An isoleucine in a target loop stood out at this site, with leucine, proline and tyrosine side chains from the binder gathered around it. The target was a histidine triad (HIT) family protein from Myceligenerans, and the binder a 122-residue nanobody.

Target sequence: MVRTTETSTANSGEMSADCLFCKIVAGEVPVEMVAESGSAVAFKDIDPKAPVHVLVVPREHHADVSALAGTSPETLADVIALADQVASDLADGQYRLICNVGPKAGQTIFHAHAHVLAGTQLTGF

Starting nanobody: QVQLQESGGGLVQAGGSLRLSCAAAGRTSSIKTVGWFRQAPGKEREFVGTMPFLLDYEYYADSVKGRFIISRDNAKNTVYLQMNSLKPEDTAVYYCAAVKNPYMLKGDFDYWGQGTQVTVSS

Predicted complex (target, then binder):
């Protein structure tokens, strides 16, 4: 893996000192944990957009779900499974799963994560 | 819609301390994170530190970690930068900045103050 002159969030499998989600996984930043698995954690979003809004985050740092899928598809499957469990436990198992890839798509934290939105009628596309 | 005003800059001897204030006015309820930046003459703007309001956490550049402390007085809509053990290399115009993203540690901010000069003499 080639380092750039910027701090790179594309370094797969490494904790990034600038990454808030790595710090959450490490226990440095307190959040309301909801569930966890071998390779992922789930915590409530601190600024929720739905009655249930949970972030599901792999423990290892990958810049986005595209990088995660290419590097560790079993971890991606675990993220999805944990999201489904969260929706079943906190809602009625009906949820929208959103993974933003890239700044134009609304990604602002470059550690792969999935949003679980549930607990209300969600607007269509 | 958000106005930020820094104050508290000035001249200080190396080893001294100074506290900057960033007062926010306008539609401040949408602001979730405040940061501090600085720019020395002829240099690019440099990240100093951030405080996401909804987290009990502050994040600092390595060059200031352990010397600078960000704090907030929510009742006054004011964020502070306490600068200790100042060095001549800390001489710069200091800016506060604000953003709606509650998870921002390092990144692009939407609203900026006018800046306040800090000069550290050797």
């Amino acid at each position: 893996m080639v380092r750039t002159t910027e701090t790179s969030t594309a370094n797969s499998g490494e904790m990034s000192a600038d990454c808030l989600f790595c710090k959450i996984v490490a226990g440095e930043v307190p959040v309301e944990m909801v569930a966890e698995s071998g390779s992922a954690v789930a915590f409530k979003d601190i600024d929720p957009k739905a009655p249930v809004h949970v972030l599901v985050v792999p423990r290892e740092h990958h810049a986005d779900v595209s990088a995660l899928a290419g590097t560790s598809p079993e971890t991606l499957a675990d993220v999805i499974a944990l999201a489904d469990q969260v929706a079943s436990d906190l809602a009625d198992g009906q949820y929208r799963l959103i993974c933003n890839v890239g700044p134009k798509a609304g990604q602002t934290i470059f550690h792969a994560h999935a949003h679980v939105l549930a607990g209300t009628q969600l607007t269509g596309f | 819609q958000v106005q930020l005003q820094e104050s508290g800059g000035g001249l200080v001897q190396a080893g001294g301390s100074l506290r900057l204030s960033c007062a926010a006015a306008g539609r401040t309820s949408s602001i979730k994170t405040v940061g501090w930046f600085r720019q020395a003459p002829g240099k690019e703007r440099e990240f100093v530190g951030t405080m996401p309001f909804l987290l009990d956490y502050e994040y600092y550049a390595d060059s200031v970690k352990g010397r600078f402390i960000i704090s907030r007085d929510n009742a006054k809509n004011t964020v502070y930068l306490q600068m200790n053990s100042l060095k001549p290399e800390d001489t710069a115009v200091y800016y506060c900045a604000a953003v709606k993203n509650p998870y921002m540690l390092k990144g692009d901010f939407d609203y900026w103050g006018q800046g306040t000069q800090v000069t550290v003499s050797s």

All structures and binding outcomes here were computed, and none was measured. Numbering runs sequentially along each chain, without an antibody scheme.

At the start, Tyr103 of CDR3 lay among the target's Leu20, Phe21, Ile46, Leu55 and Ile109, hydrogen bonding to Asp45 and the Ile46 backbone. CDR2 covered Ile46 and Val29, while the target's Asp18, Lys23, Asp47 and Thr108 supplied polar partners. Each step modified the best design so far, called the template.

The first step changed leucine 55 to aspartate and tyrosine 59 to phenylalanine, both in CDR2, and the predicted interface became weaker. The leucine had rested against the target's Leu20, Val29 and Ile46, and the tyrosine had hydrogen bonded to Asp18. The variant could not be placed reliably, plausibly because it brought a charge onto a greasy patch while removing a useful hydroxyl.

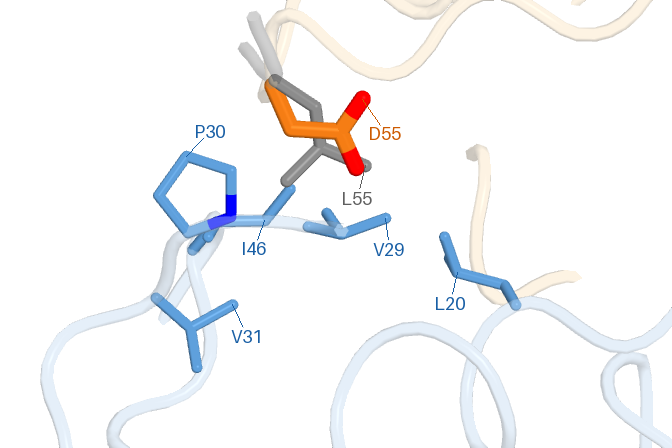
Leucine 55 to aspartate near target Leu20, Val29 and Ile46, with the old side chain gray, the new one orange and the target's residues blue. The close-ups each come from a single predicted structure, whose polar contacts are dashed; the discussion ignores those that don't recur across predictions.

With threonine 33 to valine in CDR1 and proline 52 to asparagine in CDR2, there was reason to expect weaker binding. Neither original residue had touched the target steadily, and the variant had no dependable placement, so the contacts did not explain the loss.

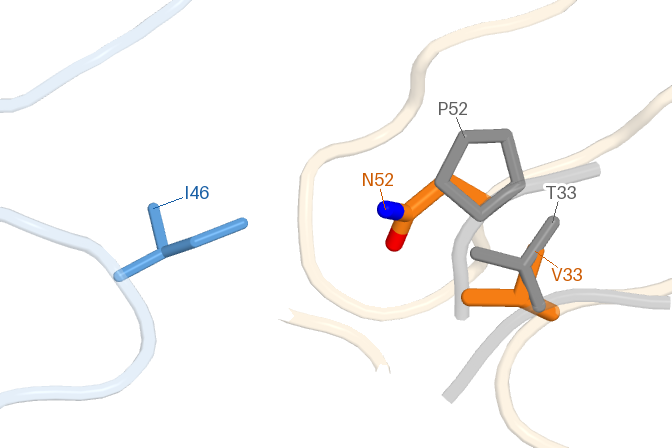
Proline 52 to asparagine and threonine 33 to valine, with target Ile46.

Modeling suggested that changing aspartate 56 to isoleucine and tyrosine 59 to lysine cost the binder affinity. Asp56 had no steady partner, but Tyr59 had lain against the target's Asp18 and Lys23. A lysine might have paired with the former, yet it lacked the ring and put a positive charge near the latter. Without a reliable bound structure, this remained an inference.

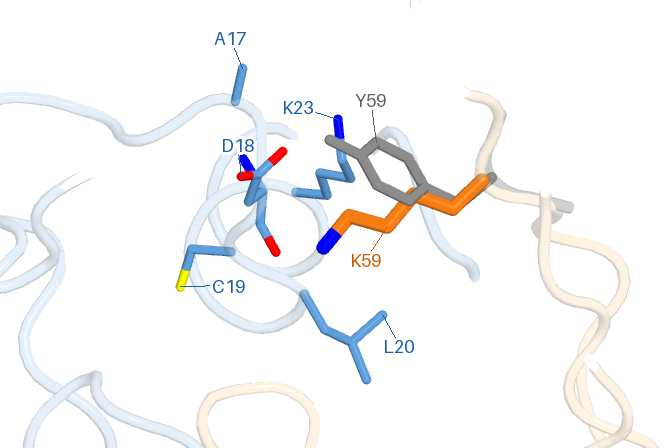
Tyrosine 59 to lysine beside target Asp18, Leu20 and Lys23.

Under tyrosine 59 to histidine and leucine 105 to lysine, the computed interface weakened. Leu105 in CDR3 had covered the target's Leu20 and Lys23, an unlikely home for another positive charge, and histidine may have been too short to reach Asp18 as tyrosine had. No convincing complex emerged, and the starting design remained the template.

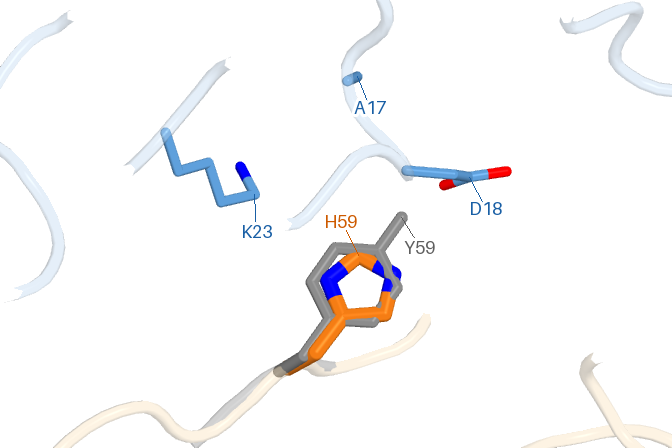
Tyrosine 59 to histidine beside target Ala17, Asp18 and Lys23.

Proline 52 to asparagine, now paired with valine 99 to aspartate in CDR3, was expected to strengthen binding. Asn52 only grazed the target's Leu20, and Asp99 had no steady partner. Elsewhere, the binder's Tyr57 gained packing on Leu20 and its Leu105 on Asp18, while its Tyr59 stopped packing on Asp18. That suggested a resettling of the loops, though neither substitution could be credited alone. Both entered the template.

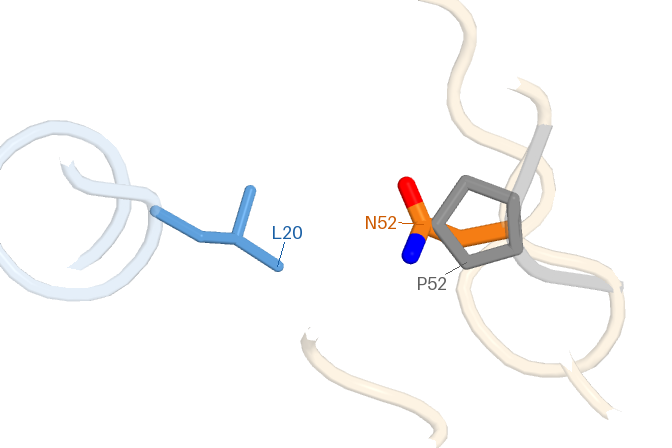
Proline 52 to asparagine next to target Leu20.

Upon changing proline 102 to valine and tyrosine 103 to tryptophan, the binder lost much of its modeled affinity. Pro102 had leaned on the target's Ile46, and Tyr103 had filled the largely hydrophobic pocket beside it, now also reaching Phe43. The variant found no settled position. The indole may have been too bulky, and losing proline may have loosened CDR3.

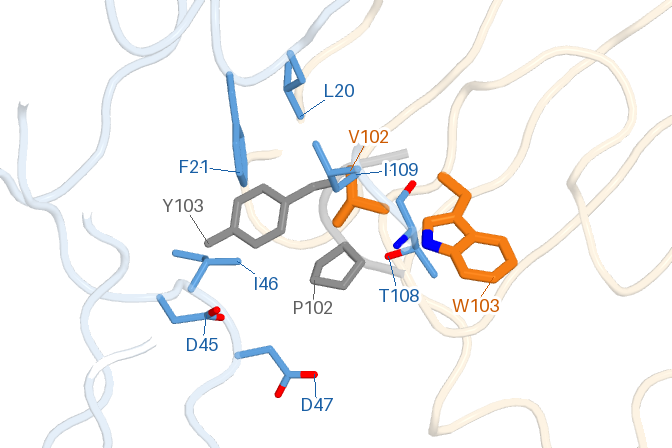
Tyrosine 103 to tryptophan and proline 102 to valine among target Leu20, Phe21, Asp45, Ile46 and Ile109.

With leucine 55 to valine and leucine 105 to alanine, the predicted interface became far weaker. Both binder leucines had touched the target's Leu20, the first also reaching Val29 and Ile46, the second Asp18 and Cys19. The replacements were still nonpolar but probably too short to span those gaps, and the binder's placement became uncertain.

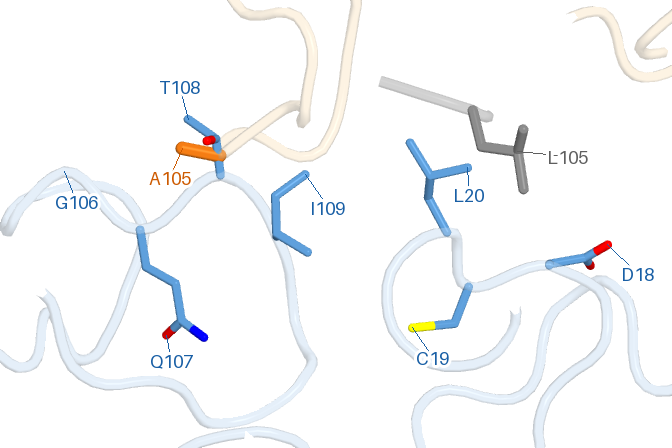
Leucine 105 to alanine near target Asp18, Cys19, Leu20 and Ile109.

There was reason to expect that leucine 55 to valine with tyrosine 59 to lysine made binding much weaker. In this template, Tyr59 had hydrogen bonded to the target's Asp18 and the Ala17 backbone while lying against Lys23. The pair presumably disturbed both that polar edge and the hydrophobic contact with Leu20, Val29 and Ile46, although no trustworthy structure showed how.

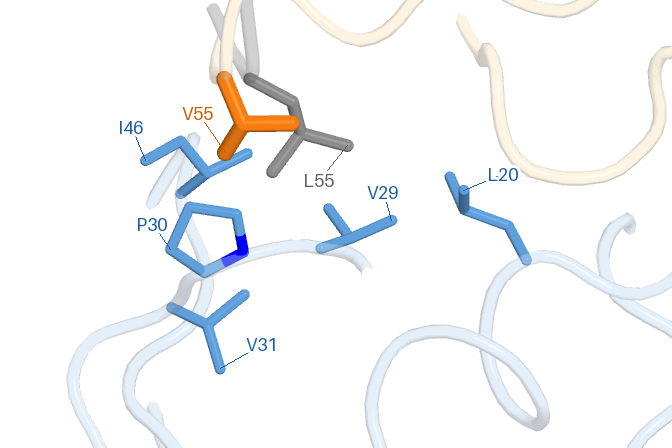
Leucine 55 to valine near target Leu20, Val29 and Ile46.

Modeling of leucine 54 to glutamine and lysine 106 to glutamine suggested a large loss of affinity. Leu54 in CDR2 had sat against the target's Ile46 and Asp47, and Lys106 in CDR3 had formed a salt bridge with Asp18. Glutamine offered neither the hydrophobic surface of one nor the charge of the other, which may explain why no clear binding mode remained.

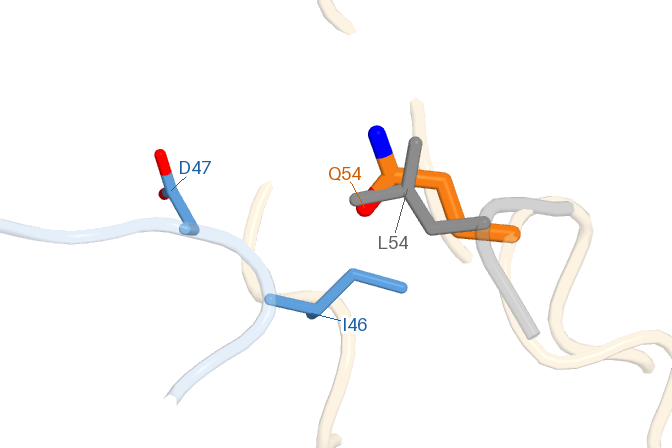
Leucine 54 to glutamine beside target Ile46 and Asp47.

Under leucine 55 to tyrosine and asparagine 101 to histidine, the computed interface weakened sharply. Asn101 in CDR3 had hydrogen bonded to the target's Thr108, a geometry that histidine might not reproduce. Tyrosine may also have crowded the patch of Leu20, Val29 and Ile46 where leucine had fitted. The variant's position was too uncertain to tell.

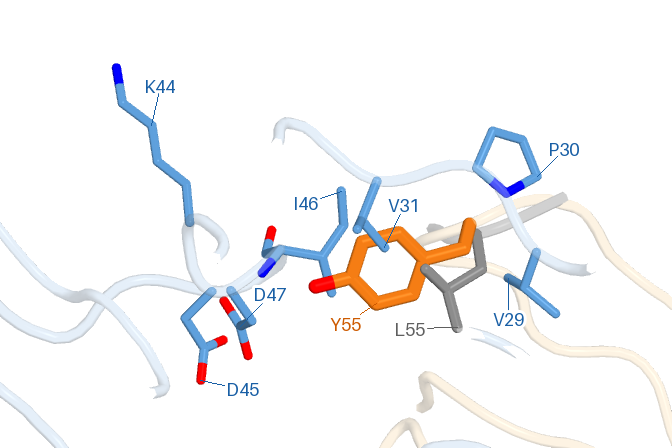
Leucine 55 to tyrosine near target Val29, Val31 and Ile46.

Leucine 55 to tyrosine, this time with tyrosine 103 to phenylalanine, was expected to make binding far weaker. Phenylalanine preserved the ring that had filled the pocket but lacked the hydroxyl, the likely source of the hydrogen bond to the target's Ile46 backbone. No reliable complex formed, but with the binder's Leu55 also replaced, the hydroxyl's own worth stayed unresolved.

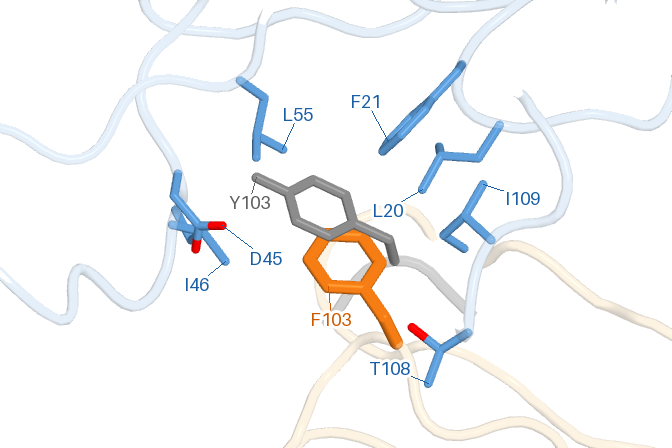
Tyrosine 103 to phenylalanine among target Leu20, Phe21, Asp45, Ile46, Leu55 and Ile109.

Upon asparagine 52 to tryptophan and asparagine 101 to valine, modeled affinity fell steeply. Asn52 had only brushed the target's Leu20, and there may have been no room for an indole. Valine had no side-chain group to continue Asn101's hydrogen bond with the target's Thr108. Either could have left the binder without a defined position.

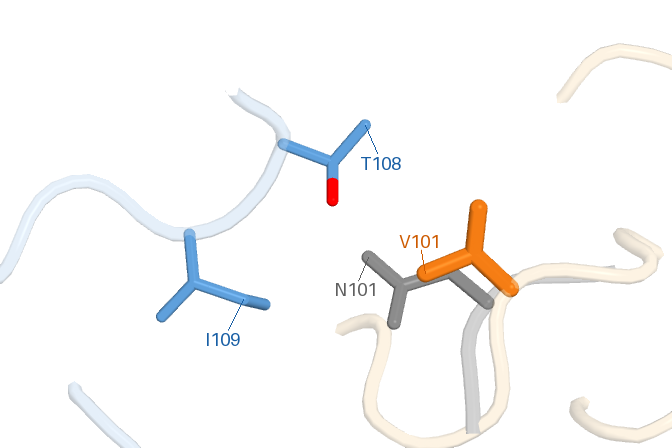
Asparagine 101 to valine beside target Thr108 and Ile109.

With tyrosine 57 to tryptophan in CDR2 and lysine 106 to arginine, the predicted interface became stronger. Trp57 kept the tyrosine's contacts with the target's Leu20 and Val29 and exchanged Lys23 for Pro30, so the broader ring seemed to suit this nonpolar stretch. Arg106 preserved the packing and salt bridge with Asp18. Nearby, the binder's Leu55 moved from Val29 to Val31, and its Tyr59 hydrogen bonded to Lys23 instead of Asp18. Both substitutions were carried forward, their separate contributions unknown.

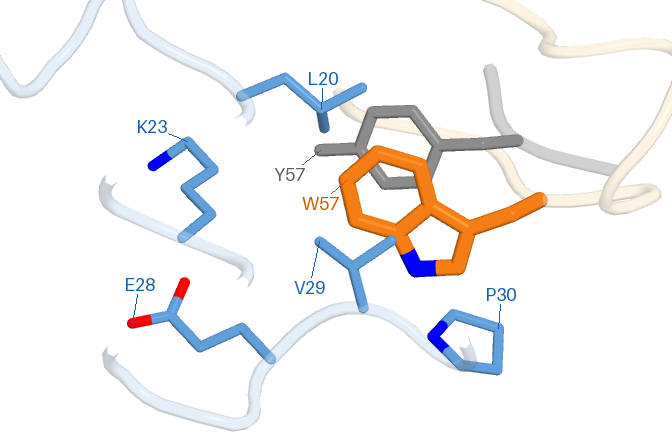
Tyrosine 57 to tryptophan near target Leu20, Lys23, Glu28, Val29 and Pro30.

Changing asparagine 101 to phenylalanine and arginine 106 back to lysine gave reason to expect much weaker binding. The variant could not be positioned with confidence. Since lysine had bridged to the target's Asp18 in earlier templates, suspicion fell mainly on phenylalanine, a bulky ring unable to keep the hydrogen bond to Thr108.

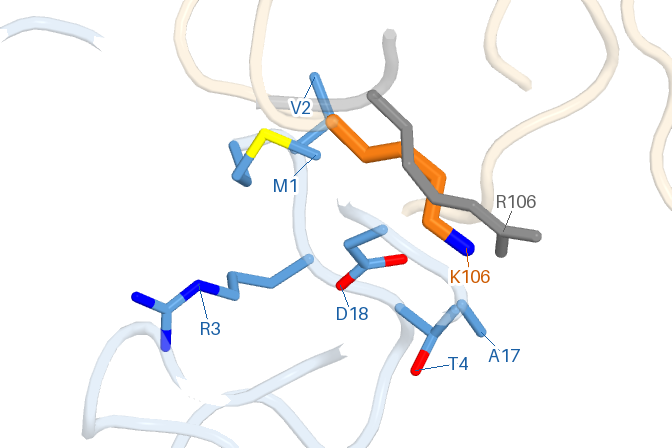
Arginine 106 to lysine near target Arg3, Ala17 and Asp18.

Modeling suggested that, upon asparagine 52 to phenylalanine and proline 102 to methionine, the binder lost affinity. Phe52 did settle against the target's Leu20, Met102 reached Asp47 as well as Ile46, and the binder's Asn101 gained a hydrogen bond to the Thr108 backbone. However, the binder's Leu55 lost its packing on Val31, and Tyr103 its packing on Asp45. The larger side chains may have won their contacts by displacing well-seated neighbors, and the template stayed unchanged.

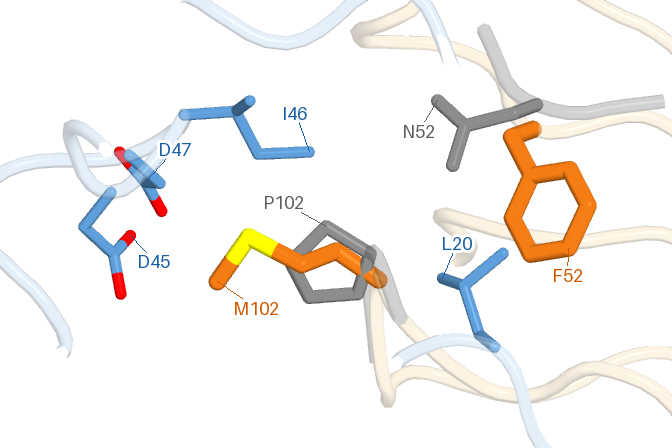
Proline 102 to methionine and asparagine 52 to phenylalanine with target Leu20, Asp45, Ile46 and Asp47.

Under threonine 33 to valine and phenylalanine 53 to leucine, the computed interface grew stronger. Neither position touched the target steadily before or after, so the contacts offered no explanation, though an effect on the shape of CDR1 and CDR2 was conceivable. Val33, like Asn52, had earlier belonged to a losing pair, a reminder that a substitution's value may depend on its company. Both new residues were kept.

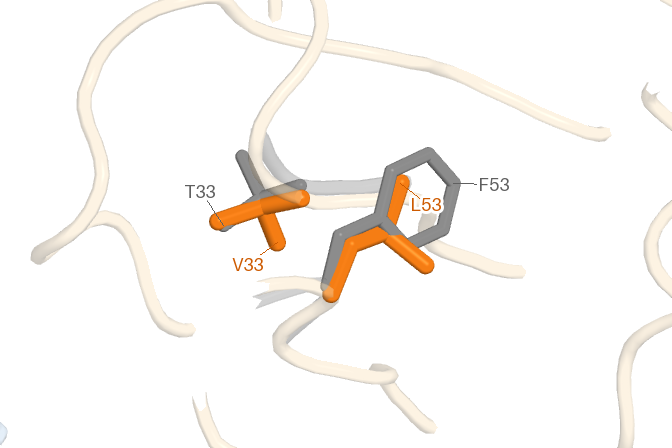
Threonine 33 to valine and phenylalanine 53 to leucine, with no target residue close enough to be drawn.

That design was the best of the run, predicted to bind far better than the start, and it carried Val33, Asn52, Leu53, Trp57, Asp99 and Arg106.

Final nanobody: QVQLQESGGGLVQAGGSLRLSCAAAGRTSSIKVVGWFRQAPGKEREFVGTMNLLLDWEYYADSVKGRFIISRDNAKNTVYLQMNSLKPEDTAVYYCAADKNPYMLRGDFDYWGQGTQVTVSS

Its interface was modeled with confidence. Trp57 also hydrogen bonded to the backbone of the target's Glu28, and acidic CDR3 residues engaged the target's N terminus: Asp99 and Asp110 formed salt bridges with Arg3, and Asp108 hydrogen bonded to Thr4.

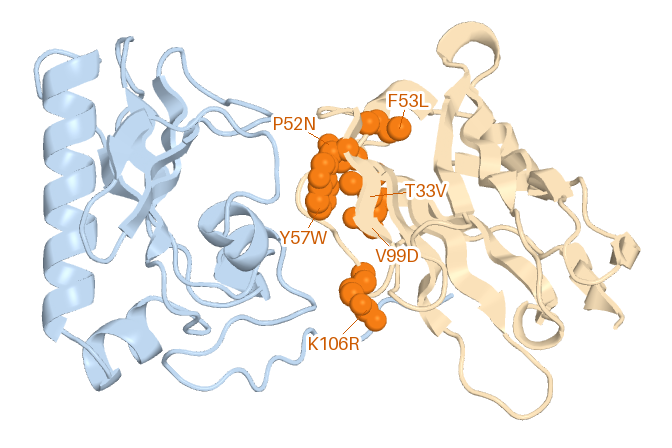
The final complex, with the target pale blue, the binder pale orange and the side chains that differ from the start as orange spheres.

Overall, the predictions favored a closely fitted hydrophobic cover over the target's Leu20 and Ile46. On the binder, that meant Tyr103 in the pocket with its hydrogen bonds intact, Pro102 beside it, leucines at 54, 55 and 105, and a broad aromatic ring at 57. Around the rim, they favored Tyr59 near the target's Lys23, a small hydrogen-bonding Asn101 for Thr108, a positive charge at 106 for Asp18, and acidic side chains facing Arg3. Because substitutions came in pairs, the warnings for single positions remained inferences. The predictions argued against charging or shortening the leucines at 55 and 105, making 54 polar, adding bulk at 52, 55, 102 or 103, and giving up the polar groups that met the target at 59, 101, 103 and 106.